# Minibinder variants against flagella synthesis protein FlgN

Target, FlgN from Methylococcaceae: MNMIEQTYPITEKLIINALQLAQQLHHELIQEADALKKTQQAELINTIAANKKQLVAQMEQFNAQLTQVLATENLPNDQAGINEYFKRAVTAGLLATQSMSNWTQLMLTCTECRNLNEQNGASIDLLSRHTKRSLDILKGKPEFTNTYGSDGSTQSDRHSHTLISV

Starting binder and first template: MKKEKITKEELREYLRKQGGKYFEEEDIEEYVKFWEEYQKEPDIPDEYPELTLLLPKRYMFNKGLKKVLKEFLGEED

Computed backbone of the complex, before any changes:
């Protein structure tokens, strides 16, 4: 009669799988940050984008499945809903300690992913603007505004108009 | 040589196809405006044509991930 006993094993597995997904996403975001600091990383960046796309889809599926499970208890998919779900599981005599710990770690990991994702987005925006500025310098003057360019002789890539466009 | 192989219309089609349900028309328009600013430079060398597409691809997926994480974290603020 109590639906919590039927859904709890599903919820426990969902949370474990979601934590693993979040940890993989965290790794991809770190690799993305490192790749954005380097040039000539096209293959790595494409691989990271494909992995992120797959992980994003799996995270979305997890969230939909969690919503379904919580709906069987007439609970919303938010922190209050999940807290009440765990409370009902404990009242039913189920061991929820590990799942509650995994949930906490999942929330922390996702928060770290959000922060990294925002940092990487800002880096991409900055890199896009610097690419445009580098093209301007290459066509006009090599490294005109940078400190090493002010030395004149440190413009080792400079004396010609552009090495690349000619 | 100034005629890049990627037109504005091809870029919009590519972005819709690549982004799928994670991109909205507002995201596509934001990137097209950025790409248009990038293309204003006369005689831009074709040094890295993938930079024209690669950075938007990363931006688009980062926008999609932001949306998914916001929903999952239950952010109401």

All structures, and all verdicts on whether a mutation strengthened, weakened or preserved binding, were computed rather than measured.

## Step 1: Positions 37 and 69

The binder received E to P at position 37 and L to Y at position 69. E37 had formed a salt bridge with target K132, while L69 lay against target C110, C113 and R114. The variant was predicted to bind worse. It could not be placed reliably on the target. Proline may have disturbed helix 2, or tyrosine may have been too bulky, but the effects were not separated.

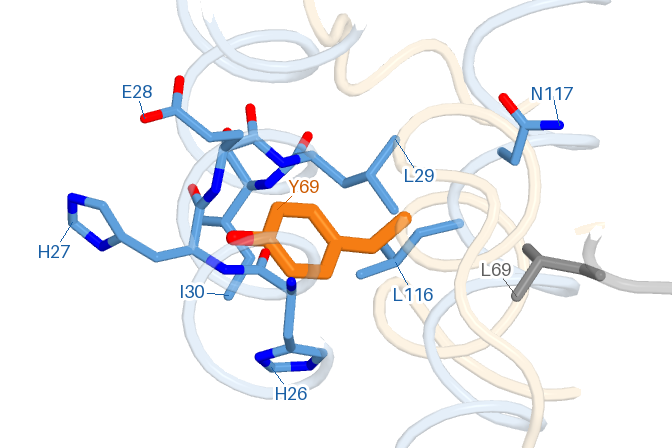
L to Y at position 69, overlaid on the template's pose, with the old side chain gray, the new one orange and target residues including L29, L116 and N117 blue. Only one of the repeated predictions is pictured each time, with dashes for its possible hydrogen bonds; only those that persist from model to model count as bonds in the text.

## Step 2: Position 48

Y to L at position 48 replaced a helix 3 residue that had no consistent target contact. The mutation appeared detrimental to predicted binding. No dependable binding geometry emerged, and the contacts did not explain the decline.

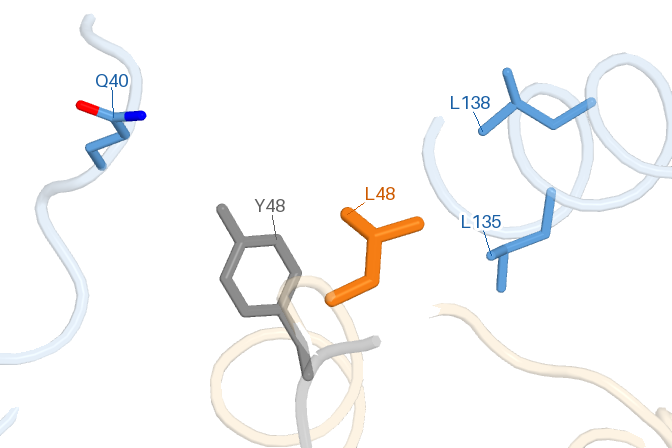
Y to L at position 48, with target Q40, L135 and L138.

## Step 3: Position 58

The mutation was R to K at position 58. The arginine had touched target I45 and I124 and paired with target E32, while lying near the like-charged target K52. In silico, affinity declined relative to the template. The variant's placement was uncertain. Since lysine kept the charge, arginine's reach or broad guanidinium group may have mattered.

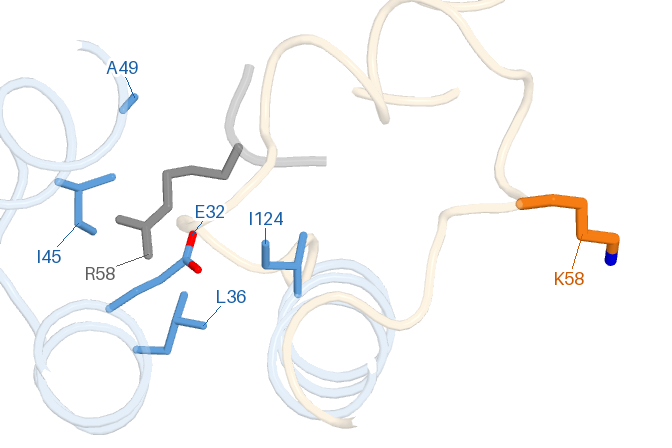
R to K at position 58, overlaid on the template's pose, with target E32, I45 and I124.

## Step 4: Position 69

L to D at position 69 altered the leucine resting on target C110, C113 and R114. This likely made the binder looser than the template, according to the prediction. No convincing complex formed. Even with target R114 nearby, burying a carboxylate in place of a hydrophobic side chain was probably costly.

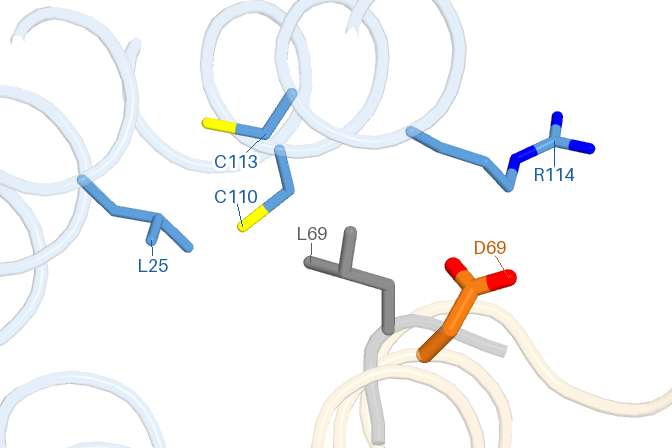
L to D at position 69, with target L25, C110, C113 and R114.

## Step 5: Positions 34 and 73

This step combined F to I at position 34 with L to V at position 73. F34 had contacted target S128, and L73 had met target M107, C110 and R114. Computed binding was worse than the template's. The binding mode was unresolved. Both replacements were smaller and β-branched, which could have weakened packing or helicity, but neither could be blamed individually.

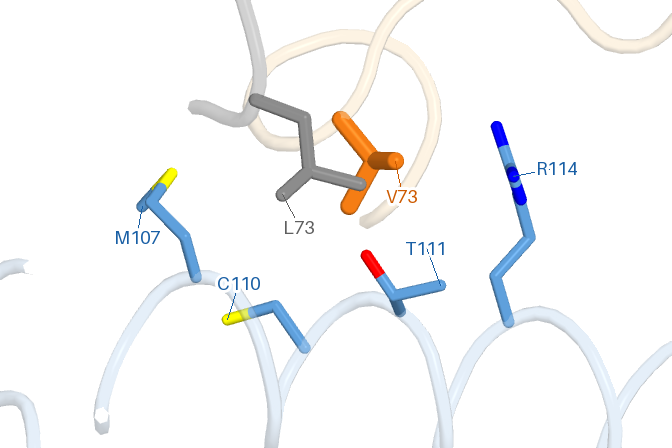
L to V at position 73, with target M107, C110, T111 and R114.

## Step 6: Positions 48 and 49

Y to L at position 48 was paired with P to V at position 49. Neither original residue had touched the target consistently. Predicted affinity rose, and the variant became the template.

The binder shifted, and L48 met target L135, while V49 made no steady contact. Binder Q18, F34 and E37 gained contacts with target K53, K132 and K139, respectively, although binder L65 and L69 lost some packing. Because L48 alone had fared worse, V49 made the difference in this background, perhaps because removing proline let helix 3 position the leucine better.

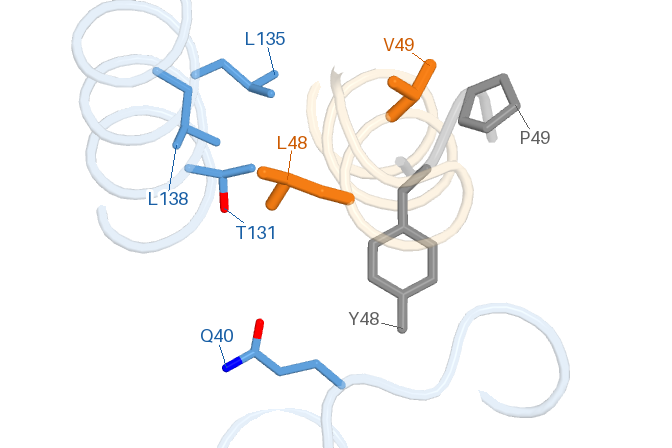
Y to L at position 48 and P to V at position 49, with target Q40, T131, L135 and L138.

## Step 7: Positions 37 and 65

The mutations were E to Q at position 37 and L to E at position 65. E37 had formed salt bridges with target K139 and K141, close to the acidic target D136, and L65 had leaned on target V56 and N117. The modelled variant probably bound worse. Its contacts could not be assigned reliably. Lost ion pairs, a charge in a packed site, or both may have been responsible.

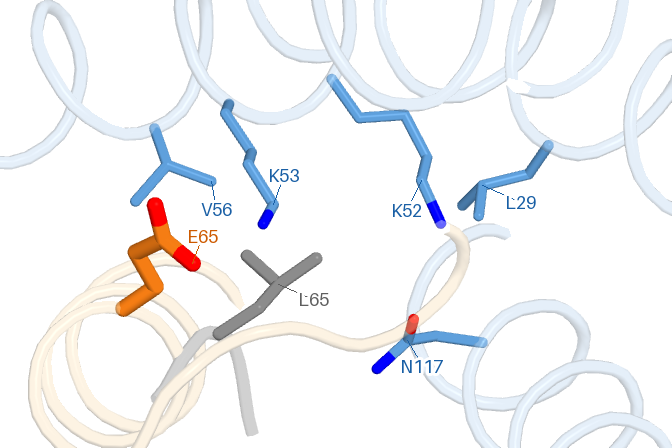
L to E at position 65, with target L29, K52, V56 and N117.

## Step 8: Position 59

Y to G at position 59 removed a ring that had lain against target I124 and D125. The mutation appeared beneficial to predicted binding and was carried forward. G59 only grazed target I124, the binder moved, and its N62 lost contacts with target G121 and the backbone of target N117. These losses did not explain the gain, though the ring may have obstructed a better overall fit.

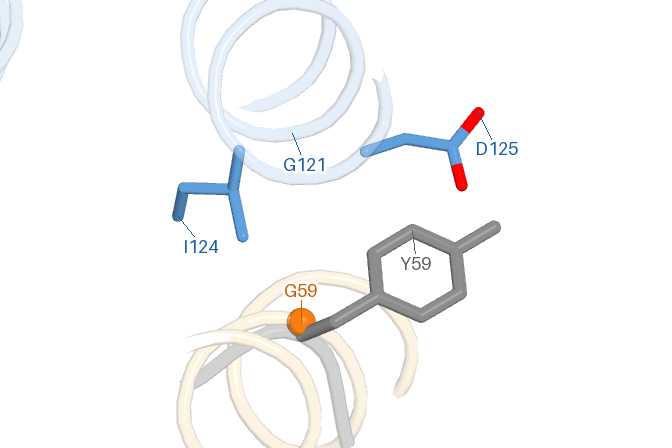
Y to G at position 59, with target G121, I124 and D125.

## Step 9: Position 73

L to Y at position 73 replaced a leucine touching target C110 and R114. In silico, affinity declined sharply relative to the template. No trustworthy arrangement was found. The site may have lacked room for a large ring with a polar tip.

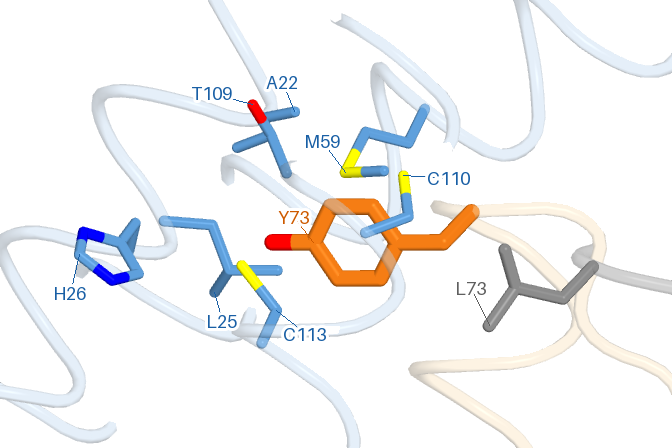
L to Y at position 73, overlaid on the template's pose, with target L25, M59, C110 and C113.

## Step 10: Position 56

P to S at position 56 changed a helix 3 residue that only brushed target S128. The mutation was predicted to make the binder tighter, and it entered the template. S56 had no stable target contact, but binder T52 gained a hydrogen bond to target T131, while binder F34, R58 and N62 lost contacts. Restoring a backbone hydrogen-bond donor plausibly made the helix more regular.

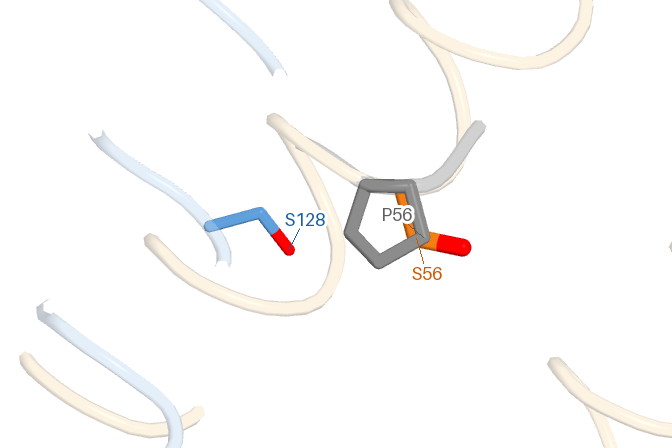
P to S at position 56, with target S128.

## Step 11: Positions 43 and 55

D to N at position 43 accompanied L to R at position 55. D43 had sat near the like-charged target E143, and L55 against target L127 and S128. Computed binding was worse than the template's. N43 had no steady contact, while R55 kept both neighbours and hydrogen-bonded to the backbone of target L127. Partly burying a charge may have outweighed that bond, although neither mutation was tested alone.

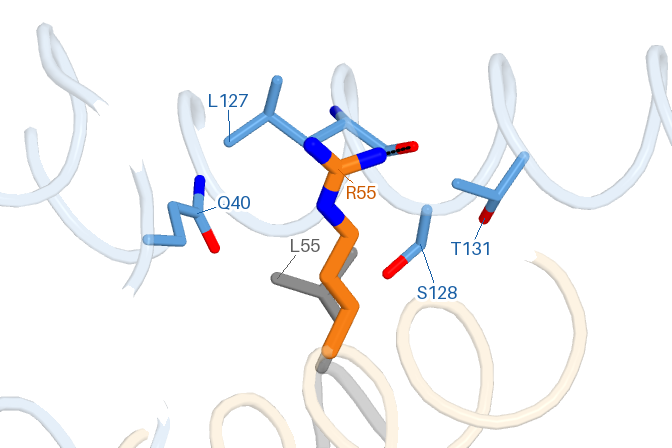
L to R at position 55, with target Q40, L127, S128 and T131.

## Step 12: Positions 44 and 56

This step made I to L at position 44 and S to M at position 56. Loop residue I44 had touched target L138 and K139, whereas S56 had no regular partner. Predicted affinity rose, and both mutations were kept.

L44 added target L135 to its contacts, and M56 reached target K132. Binder V49 and L65 also picked up target L135 and L25, respectively. Broader nonpolar packing probably helped, but each mutation's share was unknown.

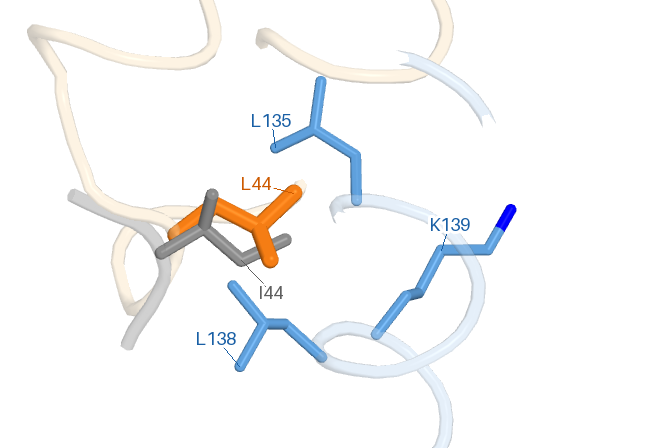
I to L at position 44, with target L135, L138 and K139.

## Step 13: Position 41

E to D at position 41 shortened a loop side chain that had rested on target K139. The variant was predicted to bind about equally, so the template stayed. D41 formed a salt bridge with target K139, and as the binder shifted, its F34 replaced its M56 against target K132. The ion pair may have been too exposed to add much.

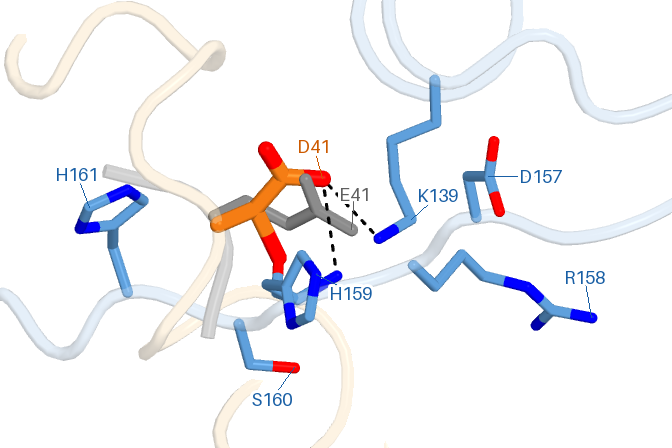
E to D at position 41, with target K139 and D157 through H161.

## Step 14: Position 51

L to P at position 51 replaced a helix 3 leucine contacting target Q40 and T131. The mutation appeared inconsequential for predicted binding and was not kept. P51 made no lasting contact, and binder L48 lost touch with target T131. That packing was probably dispensable, and proline may have been tolerable this early in the helix.

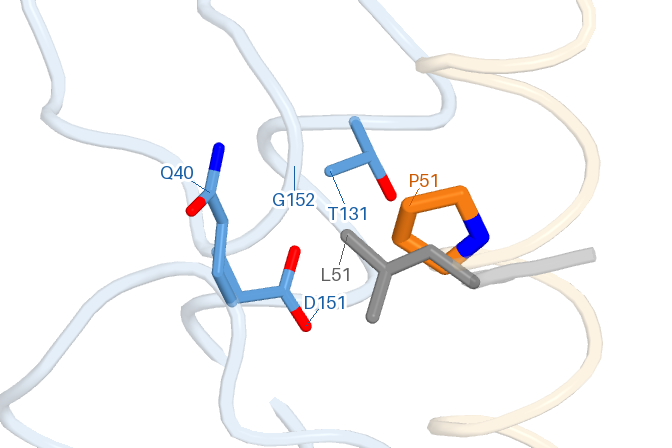
L to P at position 51, with target Q40 and T131.

## Step 15: Position 61

F to Y at position 61 added a hydroxyl to a ring lying across target K52, K53 and V56. In silico, affinity was on par with the template, which was retained. Y61 touched only target K53, and binder L55 lost target I124. Either aromatic ring seemed to serve here.

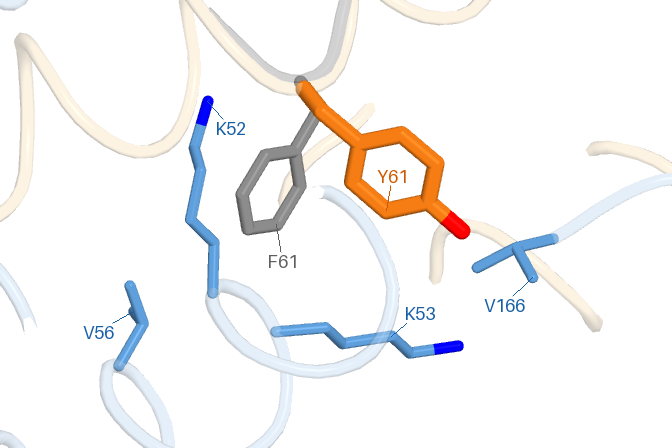
F to Y at position 61, with target K52, K53 and V56.

## Final design and target preferences

The best design overall came from step 12: MKKEKITKEELREYLRKQGGKYFEEEDIEEYVKFWEEYQKEPDLPDELVELTLLLMKRGMFNKGLKKVLKEFLGEED

It carried L44, L48, V49, M56 and G59, had a confidently modelled interface, and was predicted to bind far better than the start.

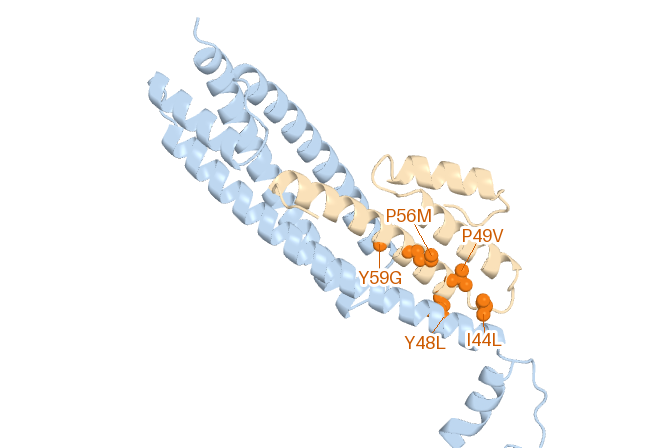
The final complex, with the target pale blue, the binder pale orange and side chains that differ from the start as orange spheres.

The predictions favored a largely hydrophobic face along binder helix 3. Binder L55 lay on target I124 and L127, an aromatic at position 61 on target K53, and binder L65 on target L25. Binder L69, F72 and L73 covered the patch around target C110. At the other end, binder F34, Y38, L44, L48 and V49 clustered around target L135.

Polar contacts completed the interface, with binder K21, E30, E37 and E75 pairing with target E60, K132, K139 and R114, respectively. Binder T52 hydrogen-bonded to target T131, and binder N62 to target N117.

Within the binder, the predictions preferred arginine over lysine at 58, glycine over tyrosine at 59, and replacing the prolines at 56 and, alongside L48, at 49. They disfavored aspartate at 69 and especially tyrosine at 73. Charges at 55 and 65 also looked best avoided, though that evidence came only from paired mutations.